Student: The target is a type II toxin-antitoxin system PemK/MazF family toxin from Eubacteriales.

Target sequence: MYIQGTVIDIEFPFQGDSQKTKRRPAVVTDFDDMHTTVILLKVTSHEPRTDYDYVLLDAGMAGLKEGSVIRCNHILTVNNDLLCDKRGDLSRRDFIRVLALYQTALISGSEELY

Starting minibinder: SRNEELLRRLKALFRKYSLKVRKHFKDMSEERQAEIKANVVIAMERFDELLEEFAANPGASIDDYVERLRAVLEKELMQ

Predicted structure:
């Protein structure tokens, strides 16, 4: 068995306006499995801005364009029943690195919650 | 499945330790903070190895593997 970060398309809210959303990719962590909710991390095509931004080594496996970035401290919690279309999966190496940065963000109190 | 159960328990354990460290993190020296951040990477790599090893051993005990990760988290994040 292995751990693998699923990448999905979902209606992701804009920061500060939960009623306005944009369809974008997000990484399913499953790291904080509470049975009814799922933790998602924001994917962006913009350049990395912080130490919590991770540039994928294998964007193709993830169904994402080259240069795609995971903002490992940009966190959306959704109900499990709202999961949407799958794009791909992070490579094992990418996902472990993403999870490490996610945990580091939690430790340092650097979360950006949506 | 038993692999999914181990994964769930290891994820919860890791989060528990992350929240413990969080309580004191901003009071740590800059050097200690950098050390903790590097050690999170080490602990996450060990988390991954334990899952792989468990999946390869049908007779392995879930409780034993949870305790193995706990020992790693104690070493890497609490000391």

All structures and binding effects discussed here are predicted by computation, and none is measured.

What does R22->W do to the binder?

Tutor: It ranks far lower, so the starting design remains the template, the best design so far. Binder R22, in helix 1, hydrogen-bonds to the backbone of target L106 and forms a salt bridge with E111. Tryptophan loses both, keeping only the packing against target I107. Its rigid bulk may fit poorly here.

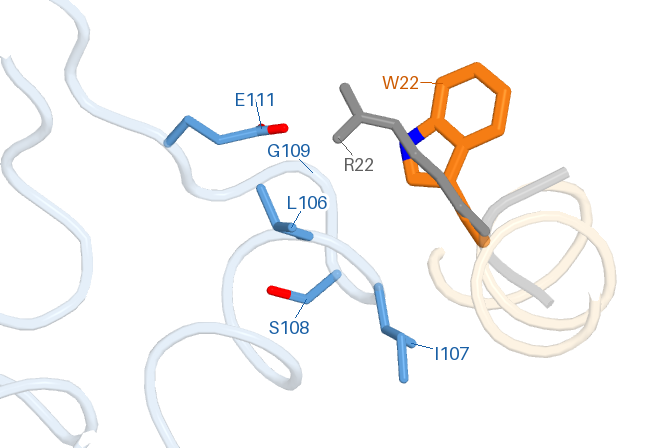
R22->W is shown near target L106, I107 and E111, with the old side chain gray, the new one orange and target residues blue. Only one of the repeated predictions is pictured each time, with dashes for its possible hydrogen bonds; some don't hold up in repeat predictions, and the text doesn't count them.

Student: What about N3->S?

Tutor: It is predicted to be harmless, with no gain, and the template stays. Neither asparagine nor serine makes a lasting target contact from this early position in helix 1.

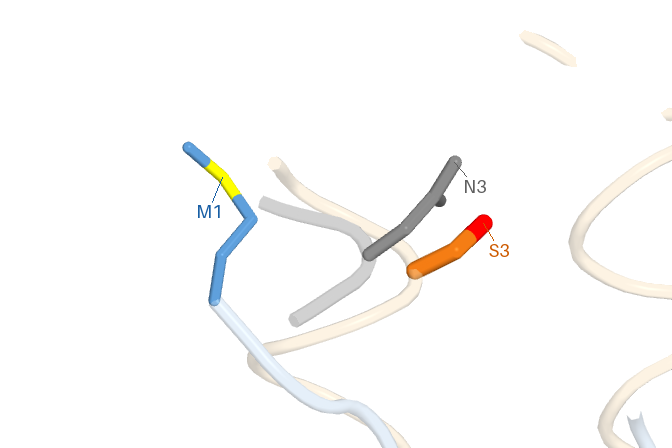
N3->S is shown with target M1.

Student: And R22->Q/F25->M together?

Tutor: The variant ranks level with the template and is not kept. Glutamine preserves the hydrogen bond to target L106 but gives up the E111 salt bridge. Methionine, a helical turn along, still rests on target I107, though it loses phenylalanine's contact with S108. The charge pair seems dispensable in this combination.

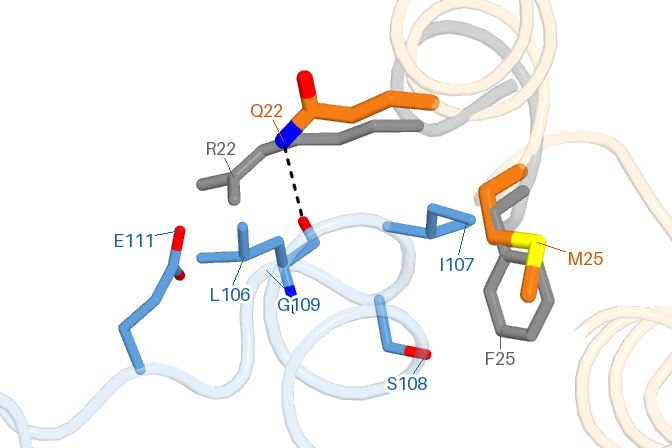
R22->Q/F25->M is shown beside target L106, I107, S108 and E111.

Student: How does N3->E fare?

Tutor: The modelled interface is about as good as before, so the template stands. Glutamate adds a negative charge but, like asparagine, finds no steady partner on the target.

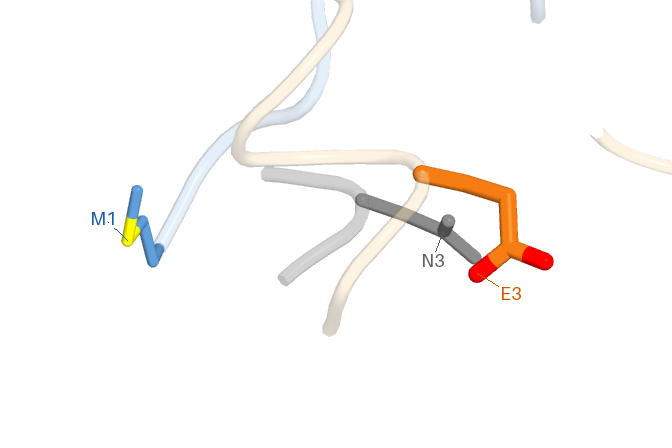
N3->E is shown with target M1.

Student: What happens with L51->V/E52->M?

Tutor: The ranking hardly moves, and neither is adopted. In helix 2, the shorter valine loses leucine's packing on target I3, while methionine settles against target R92, which glutamate only grazes. The loss and gain may offset each other.

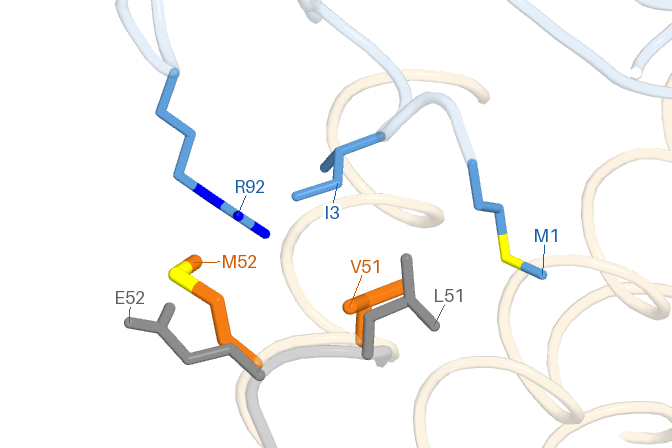
L51->V/E52->M appears with target M1, I3 and R92.

Student: And R15->K?

Tutor: By the model, binding is about equally likely, and the template is unchanged. Arginine only brushes target Q103 and L106 from helix 1. Lysine keeps the charge and makes similarly faint contact, with target F31 and Q103.

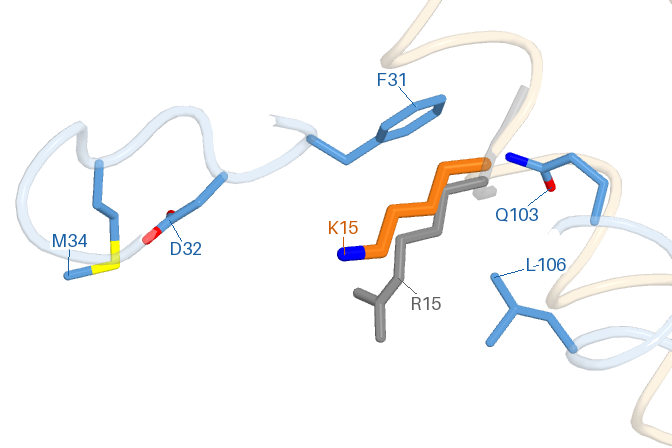
R15->K is shown near target F31, Q103 and L106.

Student: What does R8->L do?

Tutor: It is predicted to be neutral and is left behind. Arginine in helix 1 scarcely reaches target H35, and leucine has no steady contact. Elsewhere, target Q103 loses its hydrogen bond with binder S18 but gains packing from binder M44.

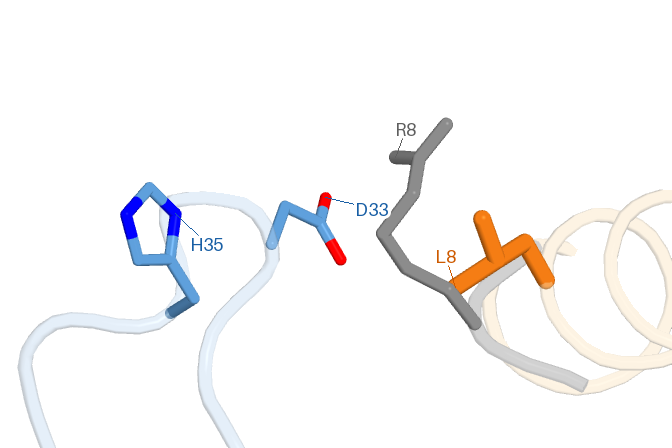
R8->L appears with target D33 and H35.

Student: How about R22->I/F25->V?

Tutor: This variant is far less likely to bind, by the model, and is dropped. The template's residues contact target L106, I107, S108 and E111, but the variant cannot be placed reliably, so its contacts are unknown. Shorter, beta-branched side chains could cover less surface and favor the helix less, though neither replacement can be blamed alone.

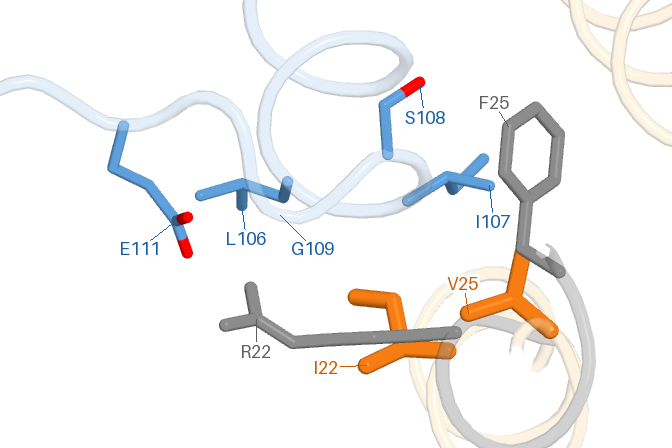
R22->I/F25->V is shown with target L106, I107, S108 and E111.

Student: And R22->V by itself?

Tutor: It ranks about the same, leaving the template in place. Valine lies against target I107 without arginine's bonds to L106 and E111. Tryptophan loses those same bonds, so its large penalty more plausibly comes from size or shape. Beta branching at binder position 22 also appears tolerable.

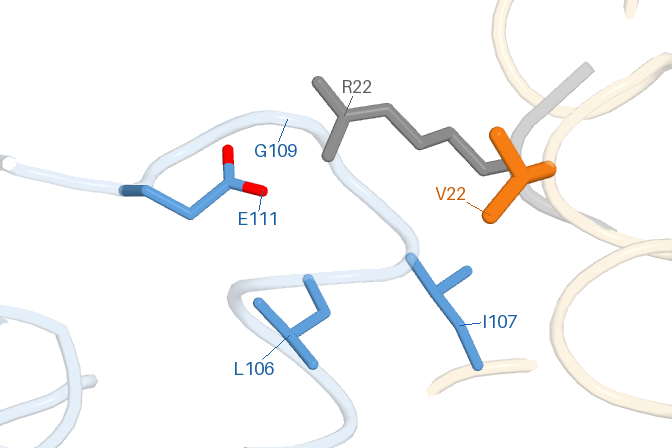
R22->V is shown beside target L106, I107 and E111.

Student: What comes of F25->S?

Tutor: The modelled interface deteriorates sharply, and the template keeps F25. Serine hydrogen-bonds to the backbone of target I107, but the ring's packing over I107 and S108 is gone. The binder shifts, and its L7 and K11 lose contact with target I3 and D30. This suggests that position 25 needs nonpolar bulk more than a hydrogen bond.

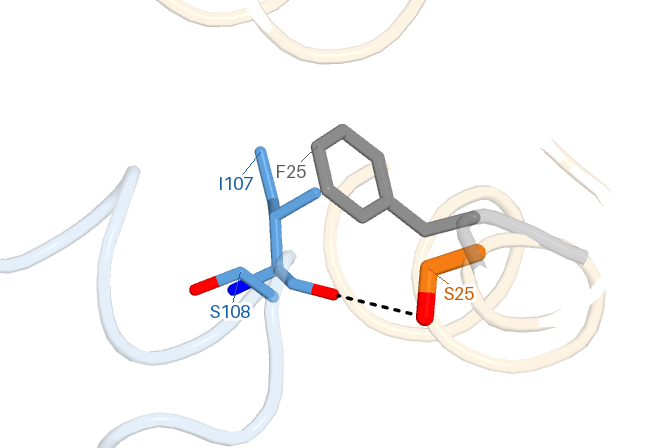
F25->S appears beside target I107 and S108.

Student: What about L7->Y?

Tutor: It is predicted to be harmless but is not carried forward. Leucine in helix 1 touches target I3, whereas tyrosine lies against the neighboring Y2 and Q4, apparently an even exchange.

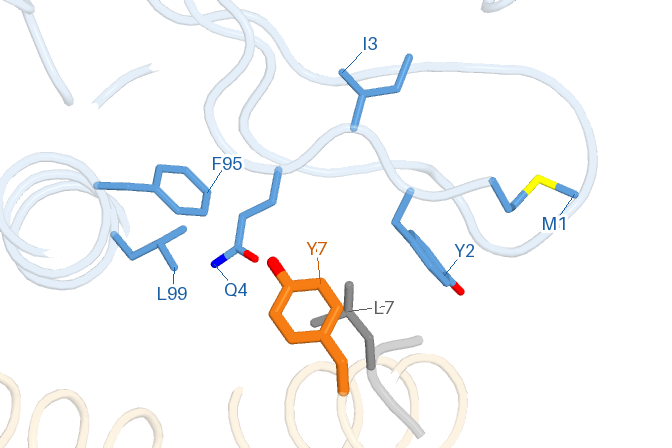
L7->Y is shown near target Y2, I3 and Q4.

Student: And L7->Y/R15->P?

Tutor: The pair ranks alongside the template, which stays. Tyrosine trades target I3 for Y2, proline loses arginine's faint contacts, and binder S18 loses its hydrogen bond to target Q103. Proline usually disrupts a helix, and the contacts do not explain why it is tolerated.

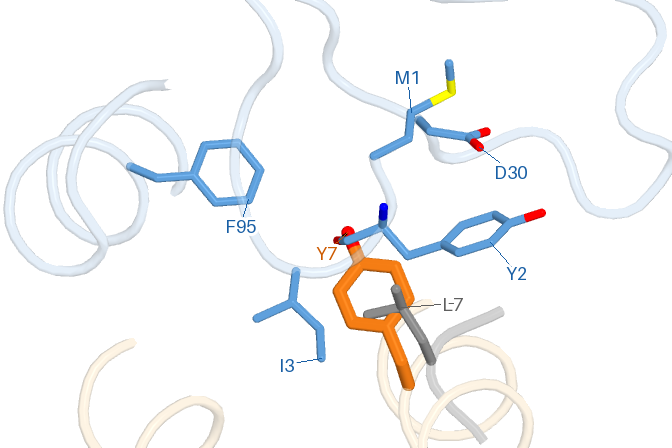
L7->Y from this pair is shown near target Y2 and I3.

Student: What does F25->W/E52->Q give?

Tutor: The modelled interface improves, and this variant becomes the template. Tryptophan covers target I107 and S108, as phenylalanine does, while glutamine, like glutamate, only grazes target R92. Binder V41 gains contact with target A100, although some contacts disappear, including binder I36 with target I107. The broader ring may cover its patch better, but neither replacement is tested alone.

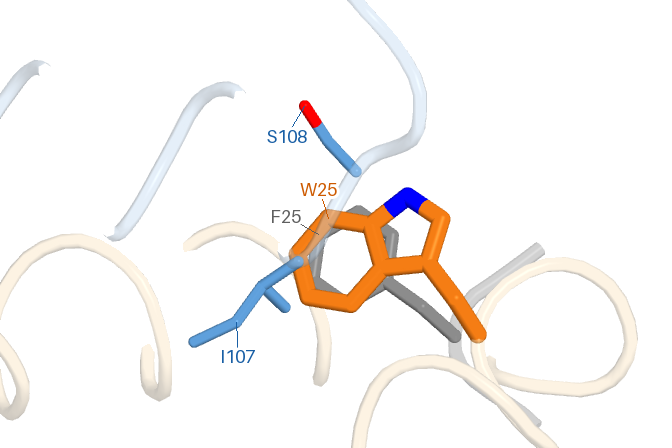
F25->W is shown beside target I107 and S108.

Student: How does E4->S/K11->Y compare with that template?

Tutor: It ranks lower and is discarded. In the new template, binder K11 hydrogen-bonds to the backbone of target D30, touches F31 and pairs with D33. Tyrosine instead bonds to the backbone of target T29 and lies against T29, D30, L99 and Y102. Serine loses glutamate's contact with target M1. The binder also shifts, losing packing at its L7, V41 and F47, so the ring's local gains may come at a cost elsewhere. Either replacement could be responsible.

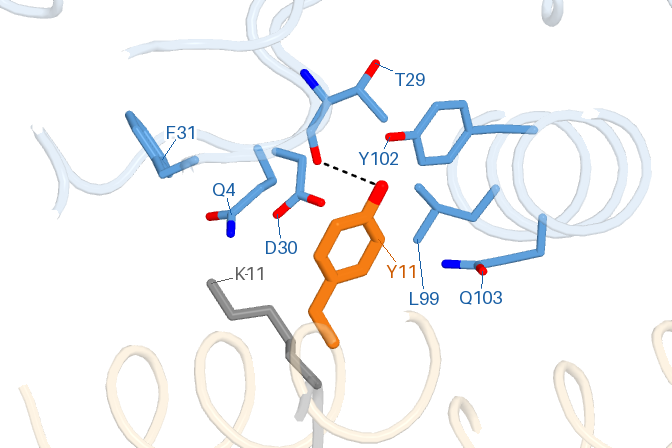
K11->Y appears among target T29, D30, F31, L99 and Y102.

Student: And L7->F/L51->F?

Tutor: The pair is predicted to be harmful, so both leucines stay. Binder position 7 exchanges target Y2 and I3 for Q4, while position 51 has no steady contact before or after. Binder K11 gains a salt bridge to target D30 but loses its bond to that backbone, and both K11 and F47 of the binder leave target F31. The rings may disturb nearby packing.

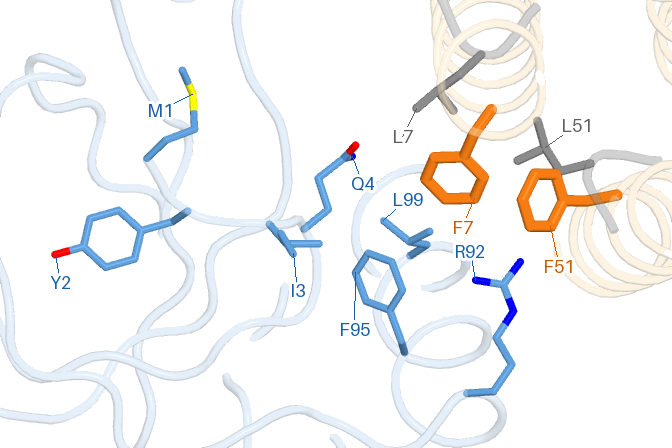
L7->F/L51->F is shown with target Y2, I3, Q4 and R92.

Student: What happens with S18->H/D48->Y?

Tutor: Binding becomes less likely, by the model, and the template holds. Histidine touches target L106 and I107 but lacks serine's hydrogen bond to Q103. In helix 2, tyrosine lies on target I96 and L99 but gives up aspartate's salt bridge to R92. Losing either polar link may outweigh the added packing, even with new bonds elsewhere, such as binder Q52 to target R92.

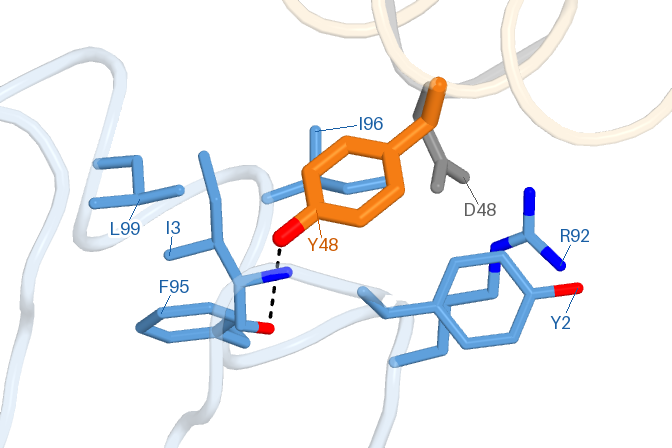
D48->Y is shown near target R92, I96 and L99.

Student: What about K11->V?

Tutor: It ranks higher and becomes the template. Lysine's polar links to target D30 and D33 and its contact with F31 give way to valine packing against D30 and L99. The binder shifts, its E4 meeting target I3 and its L7 moving from I3 to Q4 and F95. A compact nonpolar side chain may seat helix 1 better. Binder V41 and F47 lose the same contacts as in the Y11 variant, so those losses alone cannot explain that variant's decline.

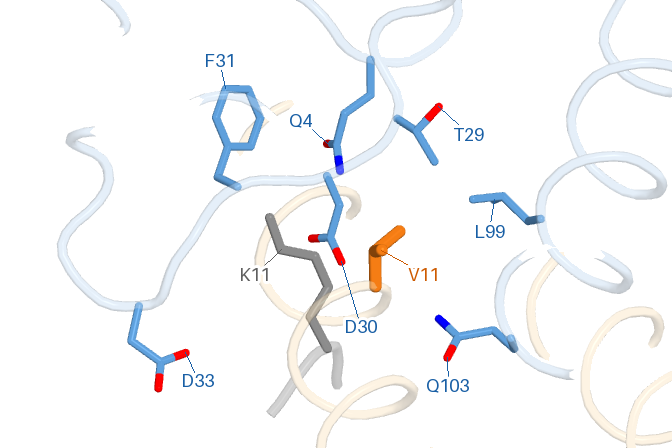
K11->V appears among target D30, F31, D33 and L99.

Student: And E4->Y/Q52->W?

Tutor: The ranking is essentially unchanged, and neither is kept. Tyrosine rests on target I3 and tryptophan on target R92, just as glutamate and glutamine do. The larger rings find no new partners.

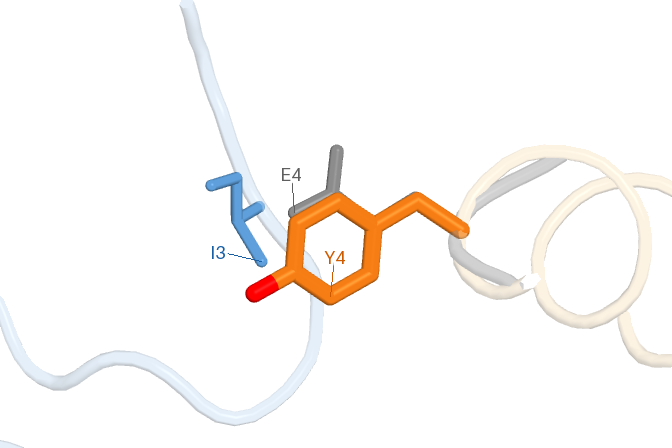
E4->Y is shown beside target I3.

Student: Which design is best overall?

Tutor: The template carrying K11->V/F25->W/E52->Q. It ranks far higher than the start, and its interface is predicted with confidence.

Final sequence: SRNEELLRRLVALFRKYSLKVRKHWKDMSEERQAEIKANVVIAMERFDELLQEFAANPGASIDDYVERLRAVLEKELMQ

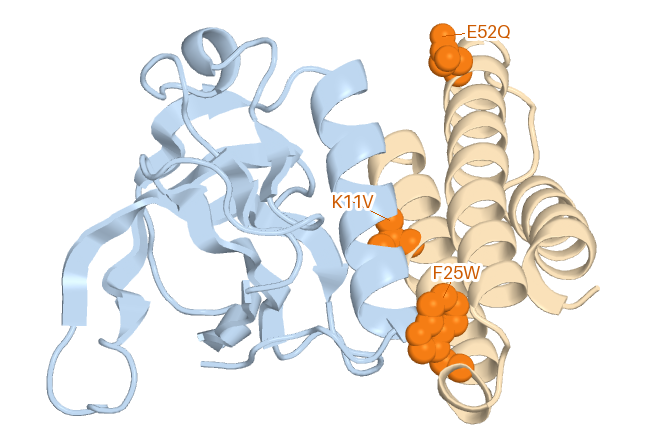
The final complex is shown with the target pale blue, the binder pale orange and the side chains that differ from the start as orange spheres.

Student: What does this target want from a binder?

Tutor: The predictions favor nonpolar cover around target I107, supplied by binder V21, W25 and I36. Position 25 suits a large hydrophobic side chain, with tryptophan in the best design and methionine tolerated alongside Q22. Position 22 accepts arginine, glutamine or valine. At position 11, compact valine against target D30 and L99 is the only replacement predicted to help on its own.

Along helix 2, binder V40, M44 and F47 cover the hydrophobic patch of target I96, L99 and A100, though no variant tests them. The predictions also favor keeping binder S18 bonded to target Q103 and binder D48 paired with target R92, on the evidence of their joint replacement. Binder R15 pairs with target D30 and D33 in the final pose, so its earlier tolerance of change may no longer hold.

In the binder, the model disfavors tryptophan at 22, serine at 25, and the pairs R22->I/F25->V, E4->S/K11->Y, L7->F/L51->F and S18->H/D48->Y.